Interviewer: Let's begin with the surface the binder covers. The target is a DUF6879 domain-containing protein from Pseudonocardiaceae, and the covered patch mixes strands, loops and part of a helix, with oily spots lying beside charged ones. The binder is a 66-residue miniprotein. These are the two starting chains.

Target sequence: MGSVLSDEEFGALFDTVRHSARRLENRNRYEVPSERAREQLFLAGRLTEEHTRSDRVEWERTVHDAVARGVRFERVRVVPGQLMGYQRFLLYQARFNVEYGEDVRYLLRDRACDLDLPDHDFWVFDSTTLLLMPFSADDRLLGCEVVTDPELVTRHEQWIDLAMTHATPYRAYLAEDPARESPPVGAV

Starting binder sequence: MKKKYGKYFDEEMVSVLFKQFVERVKKEHGGKISDEELMKLAKEYFKEHFGVNLDDFPKEILKKLL

Predicted starting complex, target first:
Amino acid sequence: MGSVLSDEEFGALFDTVRHSARRLENRNRYEVPSERAREQLFLAGRLTEEHTRSDRVEWERTVHDAVARGVRFERVRVVPGQLMGYQRFLLYQARFNVEYGEDVRYLLRDRACDLDLPDHDFWVFDSTTLLLMPFSADDRLLGCEVVTDPELVTRHEQWIDLAMTHATPYRAYLAEDPARESPPVGAV
Amino acid sequence: MKKKYGKYFDEEMVSVLFKQFVERVKKEHGGKISDEELMKLAKEYFKEHFGVNLDDFPKEILKKLL
């Protein structure tokens, strides 16, 4: 009740975007039931690229098609200084996001705070449409709210511009410490 | 430093979301919902989805947006 978007409506935003889809990710964790098994395999050192691709075919098709239309996909992940197992799992998967055309960048949480960036999650589509993504205390998405108010959209776009400017691109971030995409040592 | 309501939102964001909620609910009810009933629904929705207690939000702003 009160959800403003169905799964079909959410997918439609990505199918109809013409210019840009830009995301700020602020949480240390997202509870996504369909990812649970892959995360466990990753932590055990047993996740393969084939498993990762096969589970993400729909998202990869969506990004591929949008990039073919000329859409810029941008994603800034705000992260702690020391990555936890979940964030290392996300970094392992980010290779495929980048391969299919996303510009994925990493920003330290302390830096995001210094820049006065917001601490909520969102997408901005085509500089016209803001998708707010509230999460519960146990990291589950509660629903999405579409906002087209020009002042709010502009403010969020300015925030994602600032985040992108200060964030480290995926390749450079991984090159700083290649072990970041591997399970934590001593995960017993 | 902007005043926050719940975990994520400042006054402007809550105002925009409340106005959208009011418009959506009025449309769903064919305009046949009292302000009292609408506020009851809004309080439940904002607490559940945004962690915002509308009792802490300026009442004059809410009245203007109803």

What holds them together at the outset?

Designer: One caution first: every structure and every verdict here is a computer model's reading of the interface, and none of it has been measured at the bench. In that model, the binder's first helix does much of the work. Its Met13 packs on target His120, Leu132, Leu152 and His156, while Leu17 covers Leu132 and Glu145. Charged pairs frame this oily strip: the binder's Asp10 and Glu12 with target Arg155, and its Arg24 with target Glu145. From the second helix, Tyr45, His49 and Phe50 reach target Gly2, Pro134, Leu142 and Glu145.

Interviewer: The first candidate carries two mutations, R24D on the first helix and Y45N on the second. What do the old residues do?

Designer: Arg24 forms a salt bridge with target Glu145. Tyr45 hydrogen-bonds to that same glutamate and packs on Gly2. With both replaced, computed binding goes down, so the parent sequence stays as it is. The model finds no dependable placement for either new side chain. Asp24 would bring a negative charge towards Glu145, which probably hurts, but the pair can't be separated.

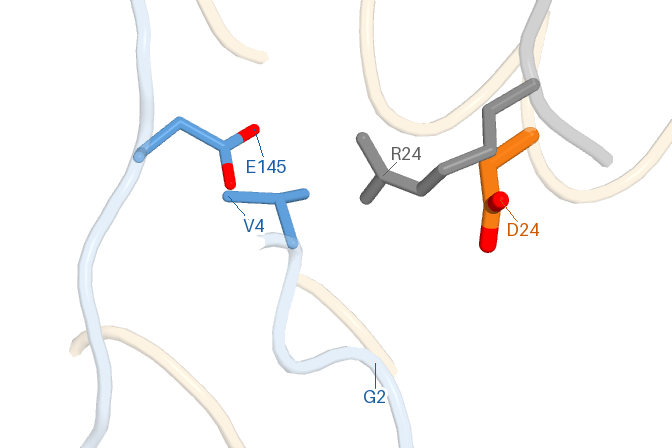
R24D on the earlier pose, near target Gly2, Val4 and Glu145, with the old side chain gray, the new one orange and the target blue. Dashes in these pictures mark polar contacts in a single prediction; the text counts only contacts that most of the models share.

Interviewer: Next is Q20N, a one-carbon trim in the middle of the first helix. What is Gln20 touching?

Designer: Its side chain hydrogen-bonds to the backbone of target Val146, and it packs on Val147. Computed binding goes up, and Asn20 joins the parent sequence. Oddly, the shorter residue only grazes Val146 and Val147, and the hydrogen bond is gone. The contacts don't explain the gain.

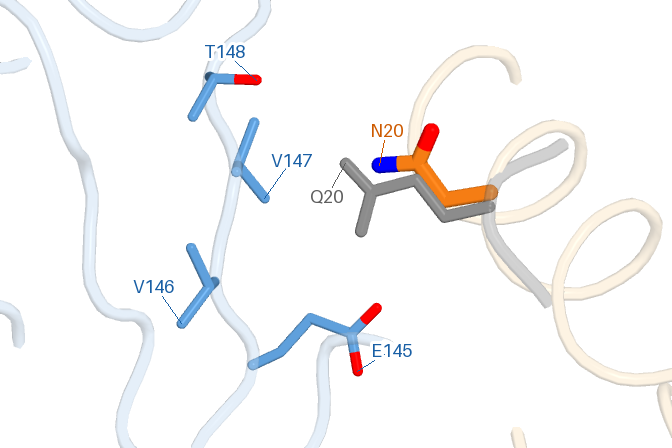
Q20N beside target Glu145, Val146, Val147 and Thr148.

Interviewer: Now E28Q, further along the first helix. It removes a charge and keeps the size. What is at stake?

Designer: Glu28 packs on Met1, at the very start of the target chain. In this candidate computed binding goes down, and Glu28 is kept. Gln28 has no position the model trusts. Only the charge differs much, so the charge may matter, though the contacts show no partner for it.

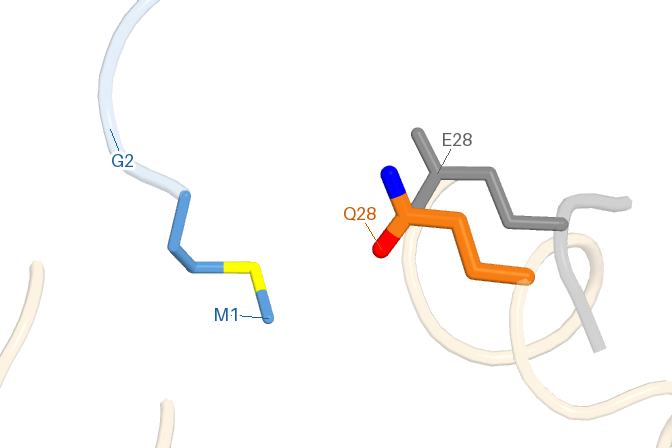
E28Q near target Met1 and Gly2.

Interviewer: The next candidate pairs M13E with R24N, both on the first helix. What does each old residue contribute?

Designer: Met13 sits among target His120, Leu132, Leu152 and His156. Arg24 keeps its salt bridge with Glu145 and also packs on Val4. Computed binding goes down sharply, and the parent sequence is unchanged. Neither replacement is placed with confidence. A charged Glu13 is probably a poor match for the oily Leu132 and Leu152, and Asn24 cannot form a salt bridge, but the two effects come as one result.

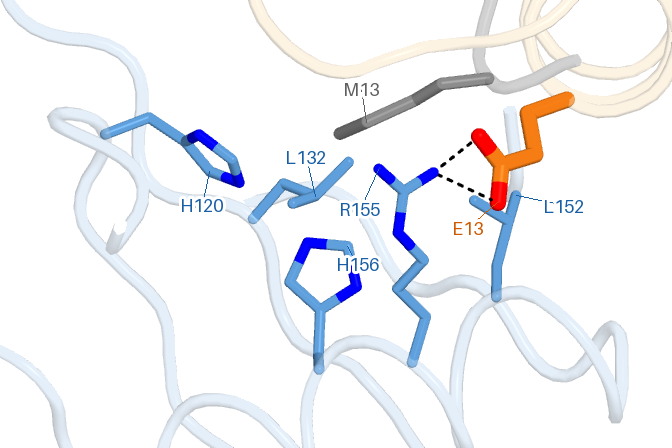
M13E among target His120, Leu132, Leu152, Arg155 and His156.

Interviewer: What about staying oily but going bigger? This candidate has M13F and L17W.

Designer: Met13 has the four contacts just described, and Leu17, one turn along, packs on target Leu132 and Glu145. Computed binding goes down here too, though less steeply than with the previous pair, and both old residues stay. The model can't settle either aromatic ring. Two bulkier side chains may be too much for this strip, but which one costs more is unknown.

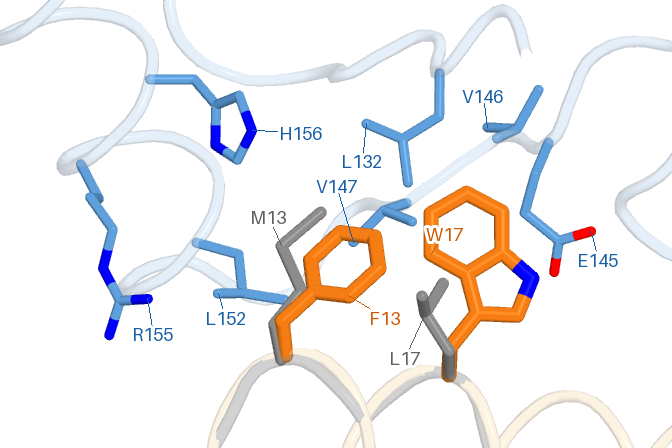
M13F and L17W on the earlier pose, near target Leu132, Glu145, Val146, Val147, Leu152, Arg155 and His156.

Interviewer: Then F9Y, in the loop before the first helix, together with M13L. One adds a hydroxyl and the other reshapes an oily side chain.

Designer: Phe9 makes only slight contact with target His120, whereas Met13 has its full set of four. Computed binding goes up by a wide margin, and the parent sequence now carries Tyr9 and Leu13. Tyr9 packs on His120, while Leu13 keeps only Leu132. On contacts alone, the gain looks more likely to come from Tyr9, but nothing here isolates it.

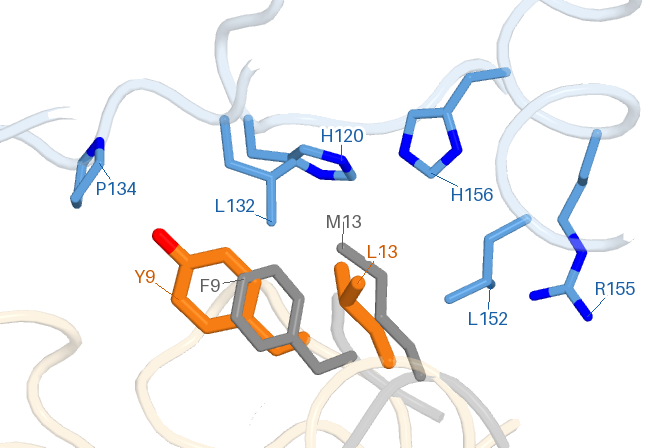
M13L and F9Y near target His120, Leu132, Pro134, Leu152, Arg155 and His156.

Interviewer: Back to position 28, with E28V this time. Would an oily residue suit it?

Designer: Glu28 now lies lightly against target Met1 and Gly2. With valine there, computed binding goes down a long way, and Glu28 remains. The model offers no reliable pose for Val28. Like glutamine, valine lacks the negative charge, so that charge may be useful, yet such light contacts don't account for so large a drop.

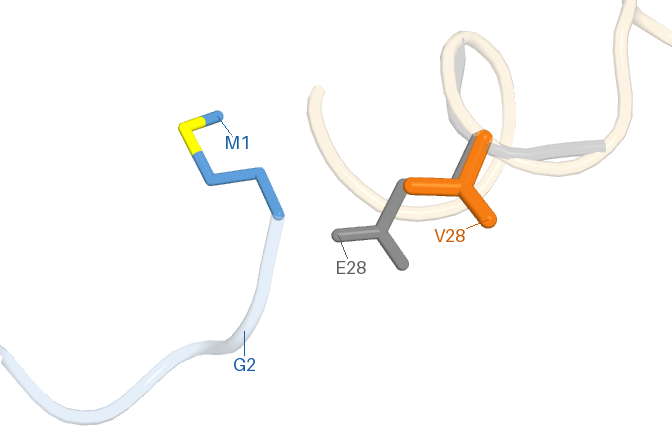
E28V on the earlier pose, near target Met1 and Gly2.

Interviewer: The following candidate combines Y9H with E28Q. What do we have at those positions?

Designer: Tyr9 packs on target His120, and Glu28 still brushes Met1 and Gly2. Computed binding goes down heavily, so neither mutation is carried forward. Both new side chains are left without a confident position. His9 has a smaller ring than tyrosine and may cover His120 less well; E28Q already scored lower by itself, so the blame is probably shared.

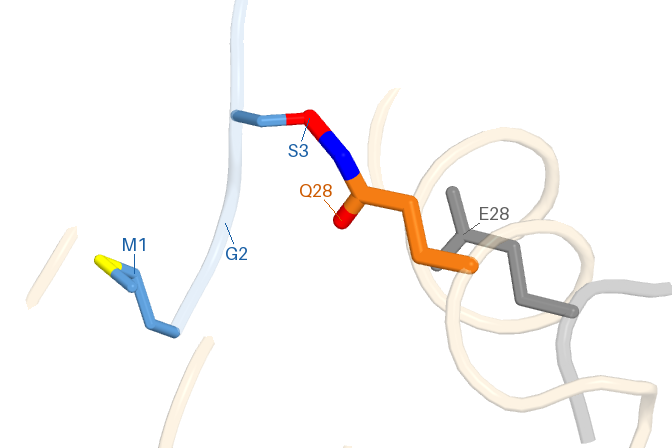
E28Q near target Met1, Gly2 and Ser3.

Interviewer: Now L13M, which restores the original methionine, along with G51Q in the loop after the second helix.

Designer: Leu13 packs on target Leu132 alone, and Gly51 has no lasting contact with the target. Computed binding goes up, and both mutations enter the parent sequence. Met13 regains His120, Leu152 and His156 alongside Leu132. The side chain of Gln51 hydrogen-bonds to the backbone of Phe135 and packs on Leu142, although His49 gives up its own packing on Leu142. Either mutation could be behind the gain, since both add contacts.

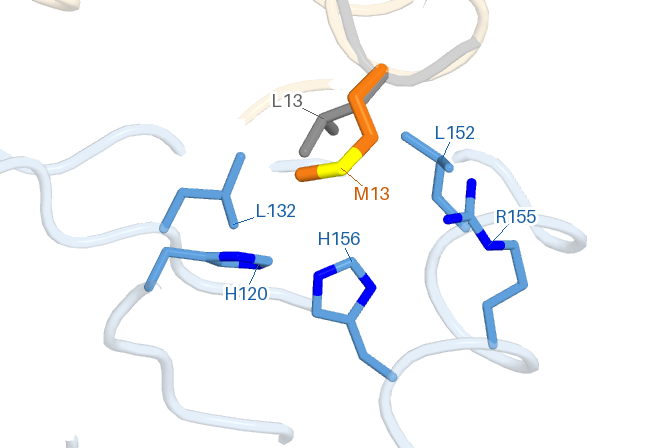
L13M among target His120, Leu132, Leu152, Arg155 and His156.

Interviewer: Q51K tests that new residue directly. Lysine is also long and polar, but it carries a positive charge.

Designer: It has to replace Gln51's hydrogen bond to the Phe135 backbone and its packing on target Leu142. Computed binding goes down strongly, and Gln51 stays. Lys51 has no settled place in the model. The listed contacts at this spot include no acidic partner, so the added charge probably goes unpaired.

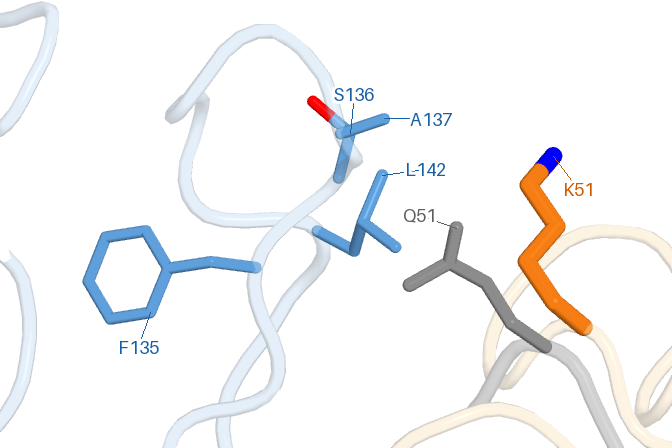
Q51K near target Phe135, Ser136, Ala137 and Leu142.

Interviewer: N20E returns to the middle of the first helix. What does a negative charge meet there?

Designer: Asn20 touches target Val146 and Val147 only lightly. Even so, computed binding goes down by a large step, and Asn20 is retained. The model can't place Glu20 with any certainty. Target Glu145 and Asp149 are both in this region, so another negative charge is likely unwelcome.

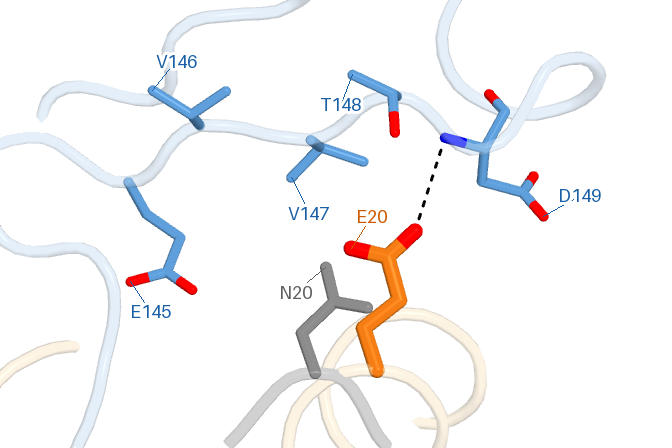
N20E near target Glu145, Val146, Val147, Thr148 and Asp149.

Interviewer: Next come V14I on the first helix and H49R on the second. Do both face the target?

Designer: Only one does. Val14 has no steady contact, while the side chain of His49 hydrogen-bonds to the backbone of target Leu142. Computed binding goes up, and Ile14 and Arg49 become part of the parent sequence. Arg49 keeps that hydrogen bond and packs on Val4, Pro134, Leu142 and Gly143; Ile14 still touches nothing steadily. The longer arginine probably helps by covering more surface, though a quiet contribution from Ile14 can't be excluded.

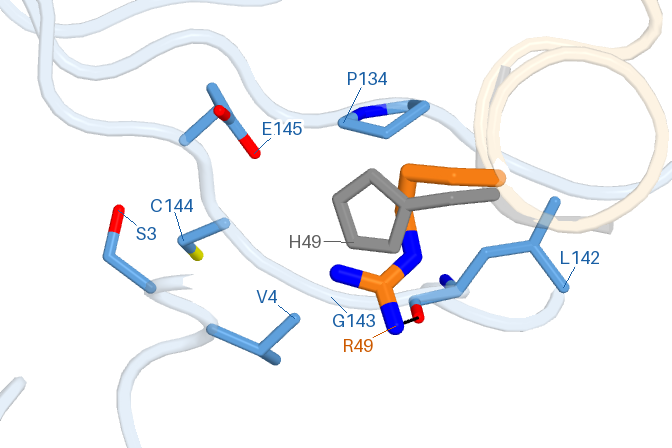
H49R among target Ser3, Val4, Pro134, Leu142, Gly143, Cys144 and Glu145.

Interviewer: This candidate has E12I, near the start of the first helix, and Q51K again.

Designer: Glu12 forms a salt bridge with target Arg155 and packs on Leu152, despite sitting close to the like-charged Asp149 and Glu151. Gln51 has its Phe135 and Leu142 contacts. Computed binding goes down severely, leaving the parent sequence as it was. The whole pose shifts: Ile12 packs on His120 and Trp159, Lys51 holds nothing steadily, and the binder's Tyr8 loses Arg27, Asp119 and His120. Isoleucine cannot pair with Arg155, which may contribute, but Q51K was already harmful alone.

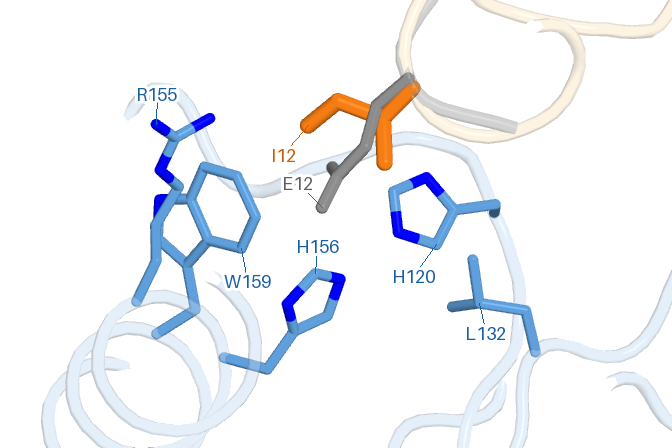
E12I with the old binder laid onto the new pose, near target His120, Leu132, Arg155, His156 and Trp159.

Interviewer: E12R reverses the charge at that position. With Asp149 and Glu151 nearby, could it find partners?

Designer: It would trade away the Arg155 salt bridge and the packing on Leu152. Computed binding goes down, and Glu12 is kept. Arg12 does form salt bridges with target Asp149 and Glu151. Elsewhere, though, Met13 loses His120, Arg49 loses Val4, and Tyr8 swaps Arg27 for Leu117 and Pro118. The new charge pairs seem not to repay the loss of the Arg155 pairing and these neighbouring contacts.

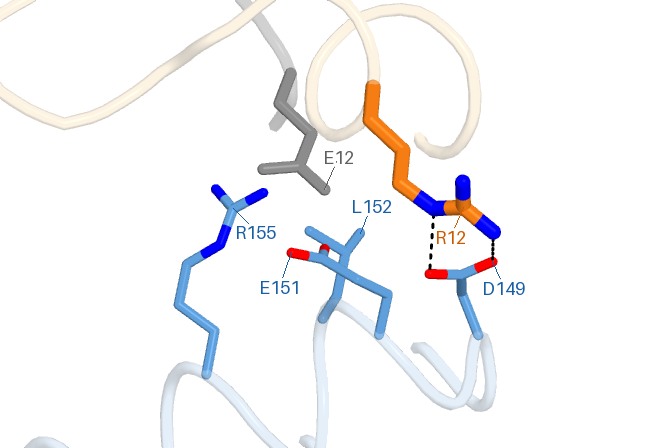
E12R near target Asp149, Glu151, Leu152 and Arg155.

Interviewer: D10R makes a similar reversal in the loop just before the helix.

Designer: Asp10 has one clear role, a salt bridge with target Arg155. Computed binding goes down dramatically, and Asp10 stays. Arg10 pairs with Asp116 and packs on Trp159 instead, while Glu12 no longer packs on Leu152. Arginine cannot form a salt bridge with Arg155, and losing that pairing is the likeliest cost.

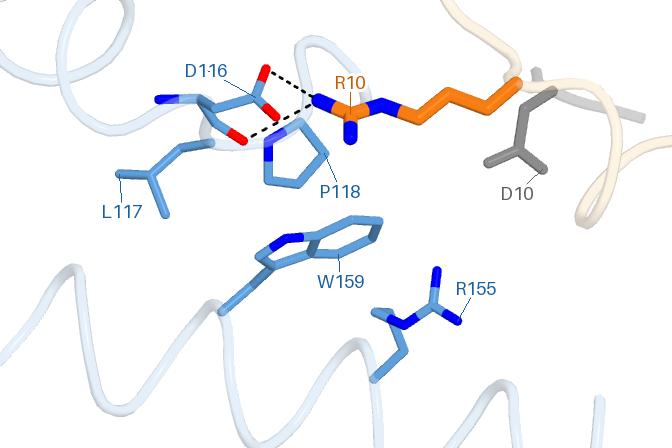
D10R near target Asp116, Leu117, Pro118, Arg155 and Trp159.

Interviewer: Y9H comes back, now joined by R24K, which keeps the positive charge.

Designer: In the current parent sequence Tyr9 just skims target Pro134, and Arg24 packs on Gly2 while bridging to Glu145. Computed binding goes down by a wide margin, so both old residues remain. Neither His9 nor Lys24 keeps a steady contact, and losses spread to Tyr8, Met13 and Arg49. Charge alone may not be enough at position 24, but His9 clouds the reading.

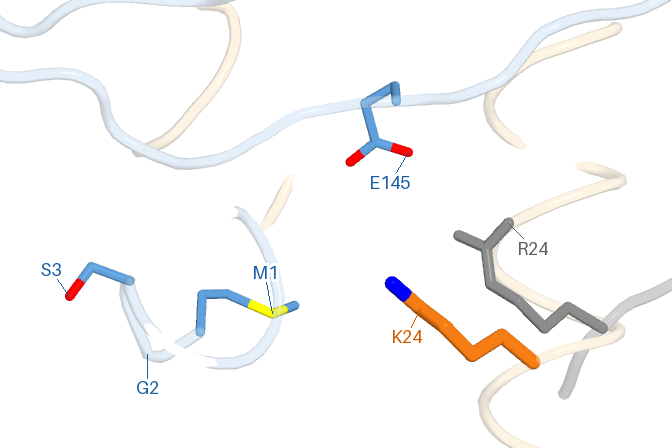
R24K near target Met1, Gly2, Ser3 and Glu145.

Interviewer: How about D10Q, which is neutral, together with L41Y on the second helix?

Designer: Asp10 holds target Arg155, and Leu41 has no steady contact. Computed binding goes down steeply, and the parent sequence is untouched. The binder shifts: Gln10 hydrogen-bonds to both the side chain and backbone of Asp119, Tyr41 touches nothing lasting, and Tyr8 gives up Arg27, Asp119 and His120. Glutamine has no charge to pair with Arg155, a probable part of the loss, though L41Y may also contribute.

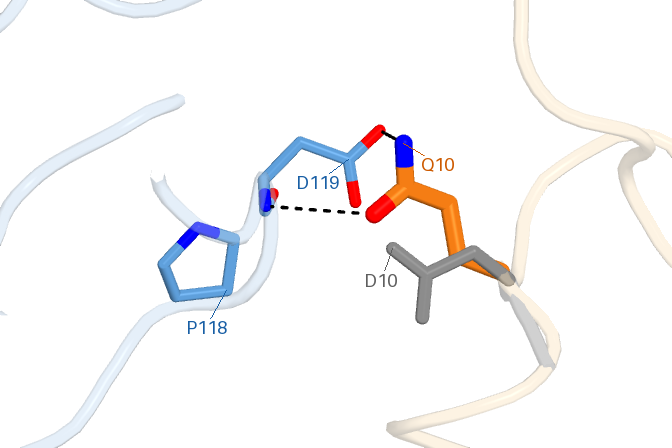
D10Q with the old binder laid onto the new pose, near target Pro118 and Asp119.

Interviewer: And E12Q with F50N, one on each helix?

Designer: Glu12 has its salt bridge with target Arg155 and its packing on Leu152; Phe50 packs on Pro134 and Glu145. Computed binding goes down very markedly, and neither mutation is kept. Gln12 still packs on Leu152 and hydrogen-bonds to Glu151 and Arg155, whereas Asn50 has no steady contact and Gln51 loses the Phe135 backbone. Losing the large aromatic Phe50 is probably costly, but E12Q came with it.

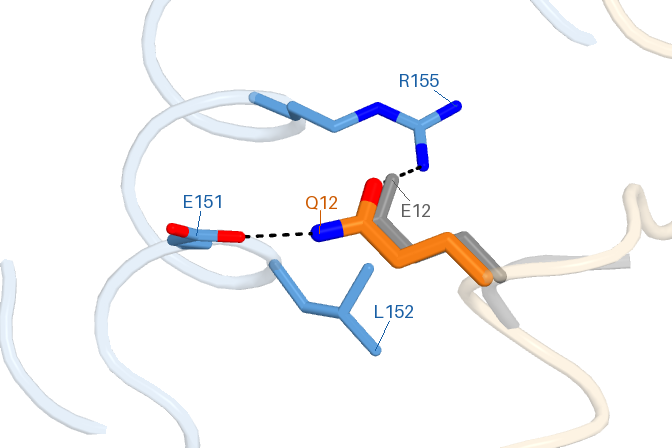
E12Q near target Glu151, Leu152 and Arg155.

Interviewer: So which design stands as the best overall?

Designer: The one that took up V14I and H49R. It differs from the start by F9Y, V14I, Q20N, H49R and G51Q, with methionine back at position 13. Its computed binding is far above the starting design's, and its predicted interface is confident.

Final binder sequence: MKKKYGKYYDEEMISVLFKNFVERVKKEHGGKISDEELMKLAKEYFKERFQVNLDDFPKEILKKLL

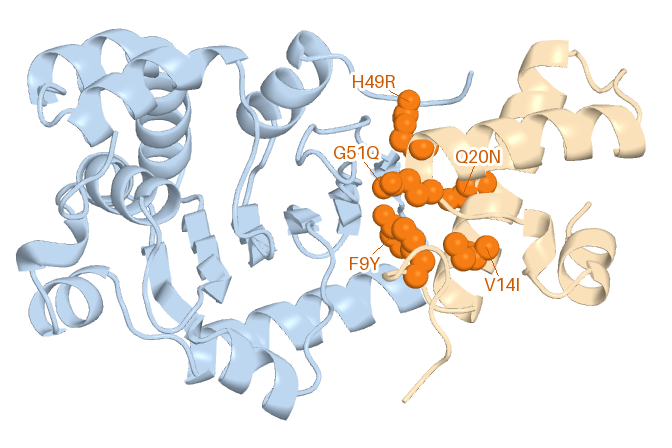
The whole final complex, with the target pale blue, the binder pale orange and the side chains that differ from the start shown as orange spheres.

Interviewer: What does this target want from a binder?

Designer: The predictions favor acidic residues at binder positions 10 and 12, facing target Arg155. Every replacement tried there lowers computed binding, even those that find new partners. Position 13 favors a flexible, oily side chain, with methionine covering most; glutamate and phenylalanine appear only in losing pairs. Leucine at 17 and phenylalanine at 50 look worth keeping, on similarly paired evidence.

Arginine at 24 suits target Glu145, and no substitute does better, though each was tried alongside another mutation. Position 20 favors a small, neutral asparagine and disfavors a negative charge. Position 28 favors glutamate for reasons the contacts leave open.

Around target Leu142, the predictions favor a long arginine at 49 and a neutral glutamine at 51, where lysine does badly even alone. Tyrosine at 9 looks better than histidine, again from combined mutations. The main things to avoid are breaking the Arg155 pairing, adding negative charge near Glu145 and Asp149, and assuming that a new contact makes up for a lost one.